# Side-chain swaps in a nanobody against ribosomal protein uL29

The target is large ribosomal subunit protein uL29 from the Terrabacteria group.

Target sequence: MEALLQLDHDGLAEELESAHRELFNLRFQASTSQLTDISELKKARRQIARIKTLIRTRELEEEGNVGISIEE

Starting nanobody, numbered sequentially along the chain: QVQLQESGGGSVQAGGSLTLSCAASGYIGNILMMGWFRQAPGKENEGVAAIDVKRGYTTYADSVKGRFTISRDNAKDTVYLRMNSLKPEDTAIYYCASFAMIPGTDDDEEYWGQGTQVTVSS

The two are predicted to dock like this:
Amino acid sequence: MEALLQLDHDGLAEELESAHRELFNLRFQASTSQLTDISELKKARRQIARIKTLIRTRELEEEGNVGISIEE
Amino acid sequence: QVQLQESGGGSVQAGGSLTLSCAASGYIGNILMMGWFRQAPGKENEGVAAIDVKRGYTTYADSVKGRFTISRDNAKDTVYLRMNSLKPEDTAIYYCASFAMIPGTDDDEEYWGQGTQVTVSS
């Protein structure tokens, strides 16, 4: 979480892409019985959810700031 | 949406080789991963090999390491599975799959081919 808070919008977008790749890799490992910690799937899904929330929150903050500044 | 077409399946004697191809078309620019899964009669679907389309990293099931090689065409639209030293237990329907992020969203989608039969006789 703390590392995510330091990323800008482009950094969060790249991190989201990386998190989706990680989820795929974990699903692949599970399908081959090579995944030793099943809870990693849940953690990966939660990480994606966290990144999505941060992206949406910053979009709302940016829309509010830009809209207020431009219109004012 | 992504369309996947497998080819190259067939029958071969144990110890033989086959190369599978998977051609991708449609909205392929958002594909992150491509790979092969297989399903033998009466068994669950299992991963065989996968490749990160952009970064080139590969992953294999332990049962095929050293015998199978996944690769991607320089043109980016086709992945191959070279299968050497084939065993009867490799007999299955082989499916190509892709994993992509949906454009304009933060969601993902899996796309699957129709499957191609590989039969290895002893």
């Amino acid at each position: 979480m703390e590392a995510l808070l330091q990323l800008d919008h482009d950094g969060l977008a790249e991190e989201l892409e990386s998190a989706h790749r990680e989820l795929f890799n974990l699903r692949f490992q599970a399908s081959t019985s090579q995944l030793t910690d099943i809870s990693e799937l849940k953690k990966a899904r939660r990480q994606i959810a966290r990144i999505k929330t941060l992206i949406r929150t910053r979009e709302l903050e940016e829309e509010g700031n830009v809209g207020i500044s431009i219109e004012e | 949406q992504v369309q996947l077409q497998e080819s190259g399946g067939g029958s071969v004697q144990a110890g033989g080789s086959l190369t599978l191809s998977c051609a991708a078309s449609g909205y392929i620019g958002n594909i992150l991963m491509m790979g092969w899964f297989r399903q033998a009669p009466g068994k669950e679907n299992e991963g065989v090999a996968a490749i990160d389309v952009k970064r080139g990293y590969t992953t294999y099931a332990d049962s095929v390491k050293g015998r199978f090689t996944i690769s991607r065409d320089n043109a980016k639209d086709t992945v191959y599975l070279r299968m050497n030293s084939l065993k009867p237990e490799d007999t299955a329907i082989y499916y190509c799959a892709s994993f992509a992020m949906i454009p304009g969203t933060d969601d993902d989608e899996e796309y699957w081919g129709q499957g191609t039969q590989v039969t290895v006789s002893s």

Every structure and binding outcome here is computed, and none is measured.

## CDR2 and CDR3 along the target's H20–F28 stretch

Trial 1 is T59D, in CDR2, where the binder's threonine rests against target F28. According to the prediction, the variant binds about as well as the template, the best design so far and here still the starting one. D59 also rests on F28, so this contact apparently tolerates a charge.

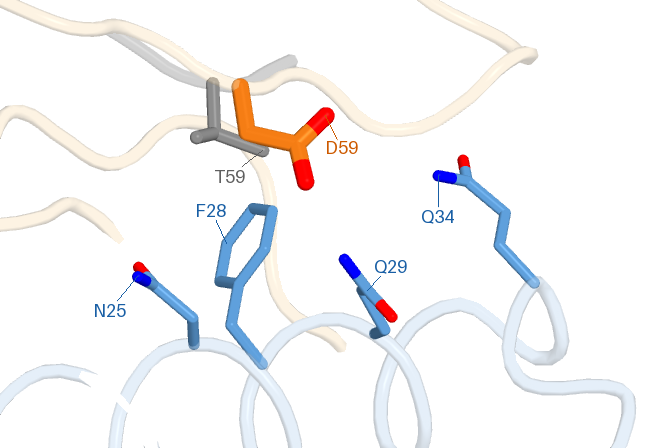
T59D near target N25, F28, Q29 and Q34, with the old side chain gray, the new one orange and target residues blue. Throughout, dashed lines are the polar contacts of just the one model drawn; only those that persist from model to model count as bonds in the text.

Trial 2 is R55K+D108N. Binder R55, in CDR2, sits near the like charge of target R21, while D108, in CDR3, packs against target H20 and hydrogen-bonds to it. With both swaps, the complex is expected to be about as stable as before. K55 has no lasting contact, and N108 keeps both interactions, which suggests that they need no negative charge.

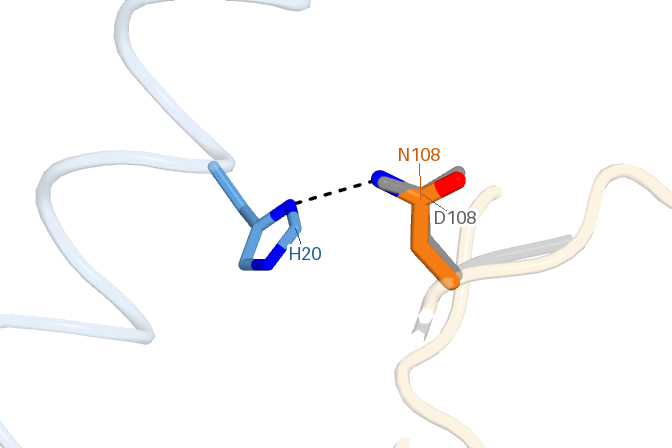
D108N beside target H20.

Trial 3 is F99W+D108Y, both in CDR3. Binder F99 lies against target H20 and F24, and D108 is hydrogen-bonded to H20. The modelled binder sticks about as well as the template. W99 trades H20 for L23 and R27 while keeping F24, Y108 touches H20 without the hydrogen bond, and binder R55 now leans on R21. Gains and losses may cancel.

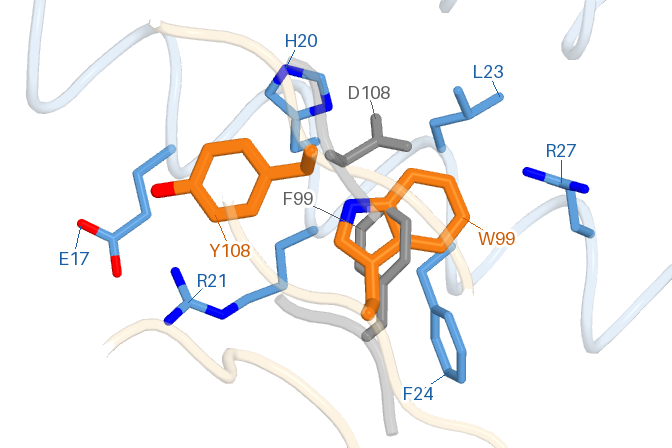
F99W+D108Y among target H20, R21, L23, F24 and R27.

Trial 4 is R55K alone, replacing the arginine near target R21. Predicted binding is essentially unchanged. The lysine again finds no steady partner, so the closeness of the two arginines probably costs little.

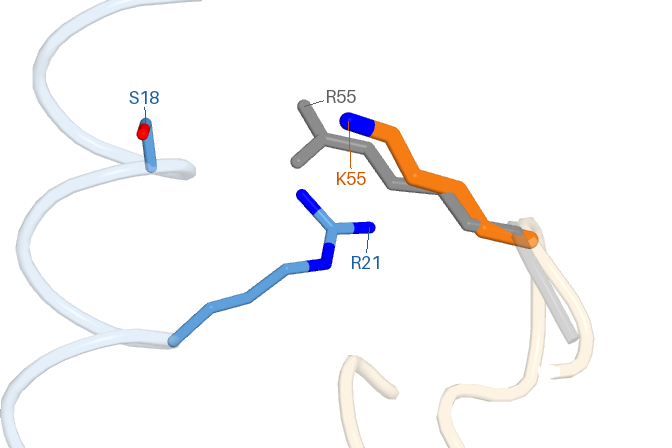
R55K near target S18 and R21.

Trial 5 is F99H, changing the ring that lies on target H20 and F24. The computed complex is about as stable as before. H99 keeps both neighbors, reaches L23 and hydrogen-bonds to H20, while binder E109 gains a salt bridge to target K52. Burying a more polar ring may offset these additions.

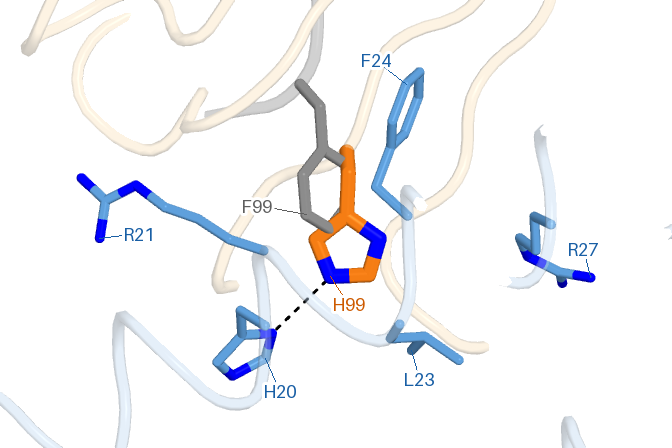
F99H among target H20, L23, F24 and R27.

## CDR2 opposite target R21

Trial 6 is D52W, replacing the binder aspartate that forms a salt bridge with target R21. This binder is predicted to stick worse than the template. It has no reliable placement on the target, so its contacts cannot be read. Either the lost charge or the added bulk could be responsible.

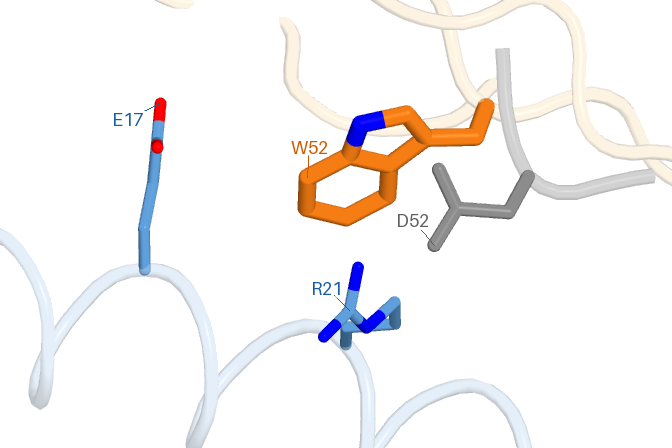
D52W near target E17 and R21.

Trial 7, D52Y, puts a smaller aromatic with a hydroxyl in place of that same partner of R21. According to the prediction, it binds worse than the template. The binding geometry is again uncertain, and a neutral hydroxyl is probably a poor substitute for a carboxylate.

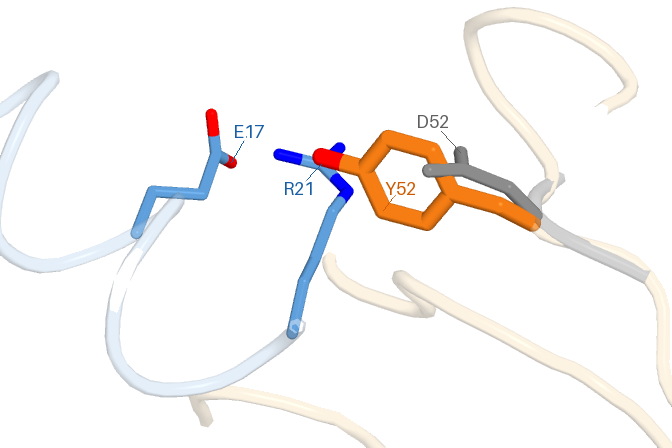
D52Y laid onto the template's pose, near target E17 and R21.

Trial 8, D52N, keeps the approximate shape of the aspartate facing R21 but removes its charge. The complex is expected to be less stable. Even this conservative swap leaves no dependable pose. Bulk cannot explain all three results, so the negative charge is the likely requirement.

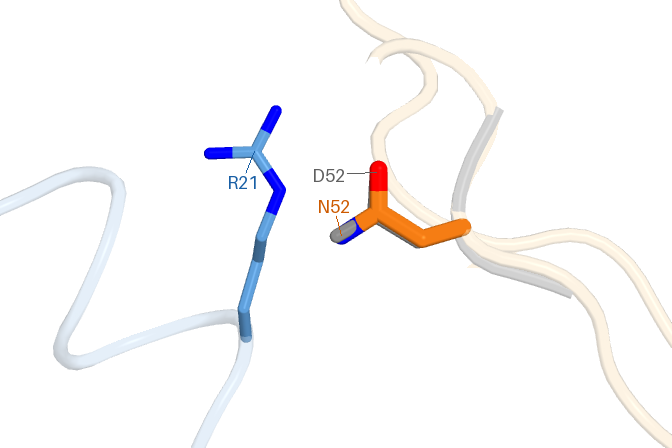
D52N laid onto the template's pose, beside target R21.

## CDR3 around target H20

Trial 9 is M101R+E109Y. Binder M101 lies across target L16, E17 and H20, while E109 has no steady contact. The variant is predicted to stick worse than the template. No trustworthy pose emerges. Arginine may suit methionine's partly nonpolar site poorly, but the two swaps cannot be separated.

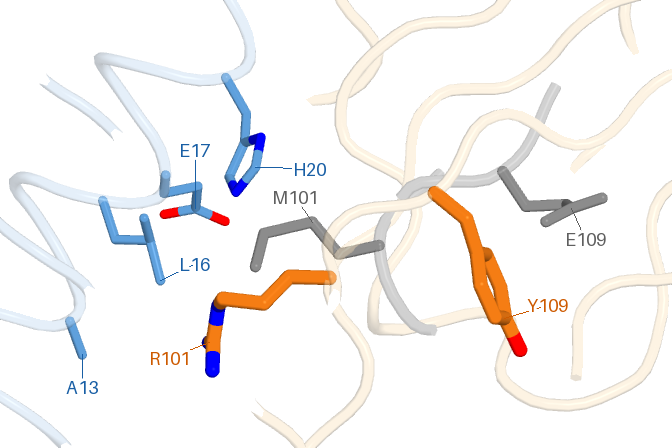
M101R+E109Y with target A13, L16, E17 and H20.

Trial 10 is D108A, trimming the side chain that packs against and hydrogen-bonds to target H20. According to the prediction, this variant binds better, and it becomes the template. A108 still touches H20, without the hydrogen bond. Since asparagine brought no gain in trial 2, neutrality alone seems insufficient. A small nonpolar group may fit more easily and cost less to shield from water.

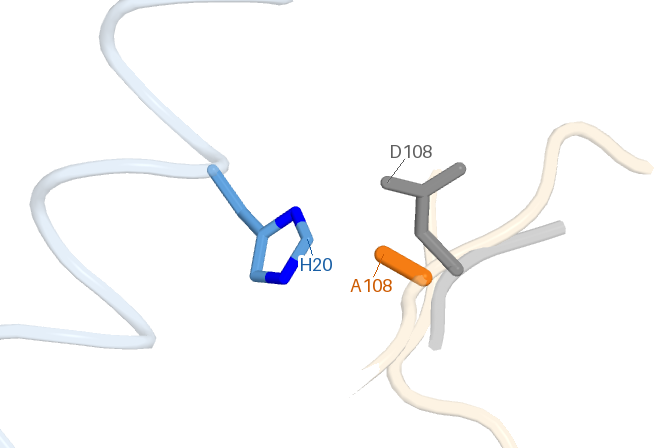
D108A beside target H20.

## CDR2 near target F28 and CDR3 near target K52

Trial 11 is T59S, removing a methyl group from the binder residue on target F28. The complex is expected to be about as stable as the template's. Serine keeps the contact, as aspartate did, so this position seems undemanding among small polar residues.

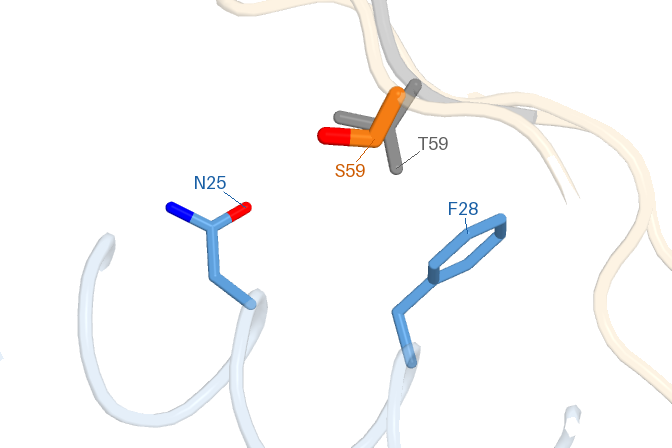
T59S near target N25 and F28.

Trial 12 is R55I+D106S. In the current template, binder R55 has no lasting contact, while D106, in CDR3, touches target L16 and K52 and hydrogen-bonds to H20 through its backbone. The modelled binder sticks about as well as the template. I55 finds no partner either, and S106 loses L16 but keeps K52 and the backbone bond. The aspartate's charge appears dispensable.

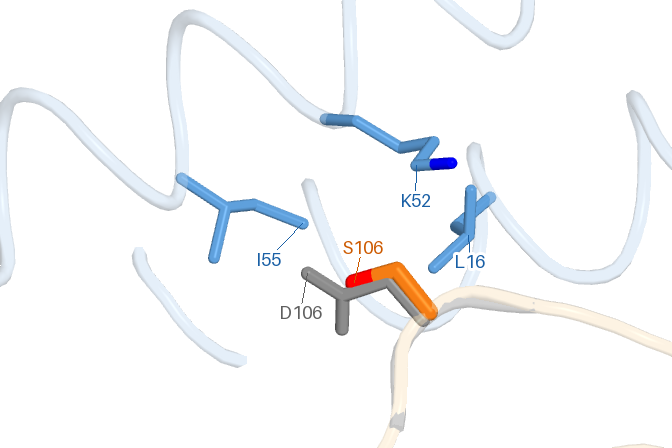
D106S near target L16, K52 and I55.

Trial 13 is A50I+D106L. Binder A50, in CDR2, sits against target F24 and F28, and D106 against L16 and K52. Predicted binding improves, and both swaps enter the template. I50 packs against N25 and F28. L106 keeps the aspartate's contacts and adds target I55, while binder E110 now meets F24. Both larger nonpolar side chains plausibly bury more surface, but neither can be credited alone.

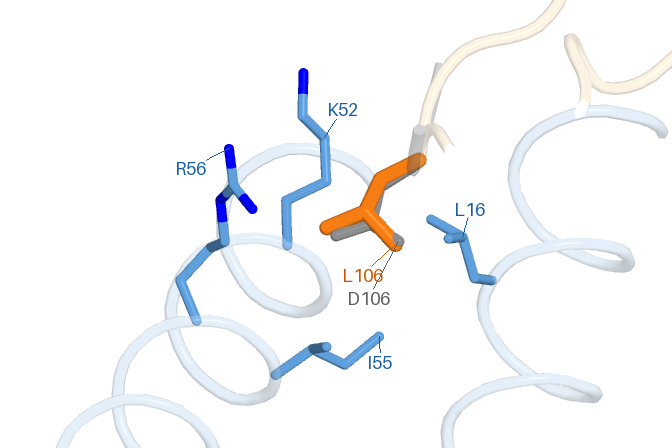
D106L among target L16, K52, I55 and R56.

Trial 14 is L32I+L106R. Binder L32, in CDR1, lies on target E17 and R21, with a backbone hydrogen bond to R21, and L106 rests on L16, K52 and I55. With these swaps, the computed complex is less stable. I32 keeps its packing but loses the hydrogen bond, and binder D52 gains packing against R21. R106 loses I55 and forms a salt bridge with target E59, but also approaches the positive R56. Either swap could account for the decline.

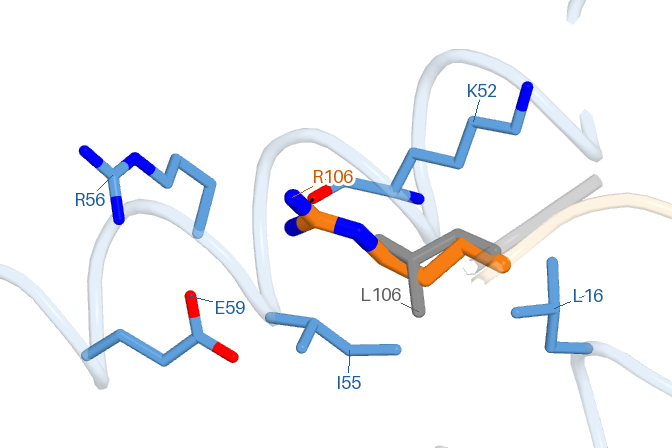
L106R among target L16, K52, I55, R56 and E59.

## CDR3 against target H20, F24 and R27

Trial 15 is A108L, enlarging the alanine that touches target H20. This binder is predicted to stick worse than the template. L108 still meets H20, but binder F99 no longer does. Farther away, binder I50 loses N25, and binder Y60 loses its backbone hydrogen bond to Q34. Leucine may nudge the whole nanobody out of position. Tyrosine was tolerated alongside F99W, so shape and neighbors probably matter as well as size.

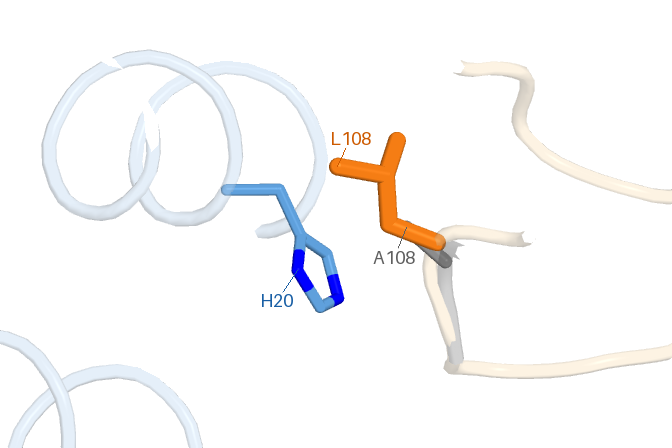
A108L beside target H20.

Trial 16 is E110T. The binder's glutamate lies against target F24 and forms a salt bridge with R27. According to the prediction, the variant binds better, and it becomes the template. T110 only grazes F24, and the salt bridge is gone. These contacts do not explain the gain.

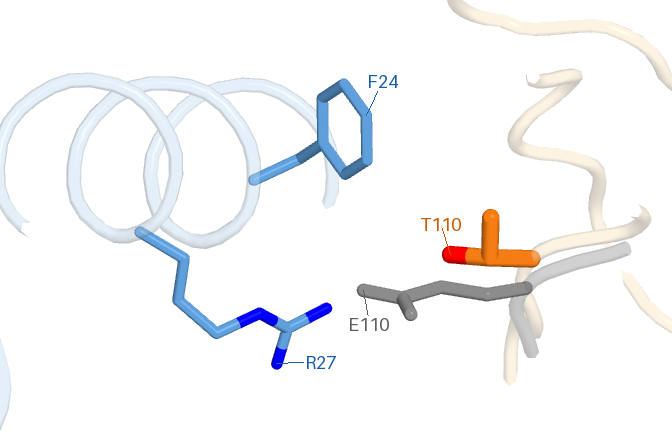
E110T near target F24 and R27.

## The whole interface

The best design carries A50I+D106L+D108A+E110T. It is predicted to bind far better than the starting nanobody, with moderate confidence in the modelled interface.

Final sequence: QVQLQESGGGSVQAGGSLTLSCAASGYIGNILMMGWFRQAPGKENEGVAIIDVKRGYTTYADSVKGRFTISRDNAKDTVYLRMNSLKPEDTAIYYCASFAMIPGTLDAETYWGQGTQVTVSS

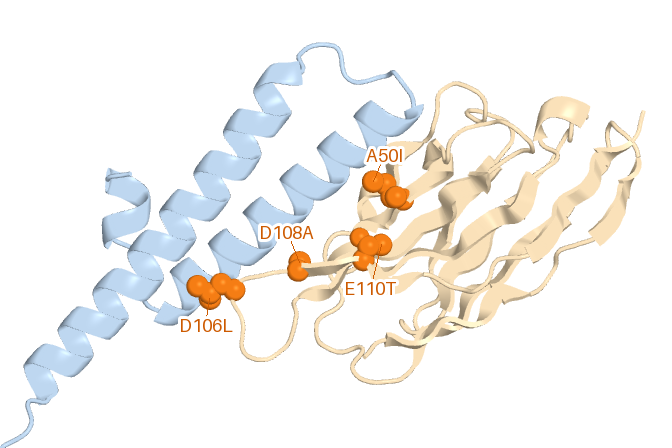
The final complex, with the target pale blue, the binder pale orange and the side chains that differ from the start as orange spheres.

The predictions favor a binder that covers the target's helical face with mostly nonpolar side chains. Binder M33, F37, I50 and F99 gather around target F24, with F37, I50 and T59 on F28. Binder L32 and M101 lie on E17, and L106 spans L16, K52 and I55. The support for isoleucine at 50 and leucine at 106 comes only as a pair.

Among the polar contacts, the predictions most clearly favor aspartate at binder position 52, opposite target R21. Binder D107 pairs with target K52, and framework residues G47, Y60 and D62 make backbone hydrogen bonds to S31 or Q34, though none of these was varied. Alanine is preferred at 108 and threonine over glutamate at 110. Positions 55 and 59 tolerate the swaps tried, and 99 accepts other rings.

The predictions argue against uncharged residues at 52 and leucine at 108 and, more tentatively, against the paired swaps that put arginine at 101 or 106. An added hydrogen bond or salt bridge does not by itself ensure better predicted binding to this target.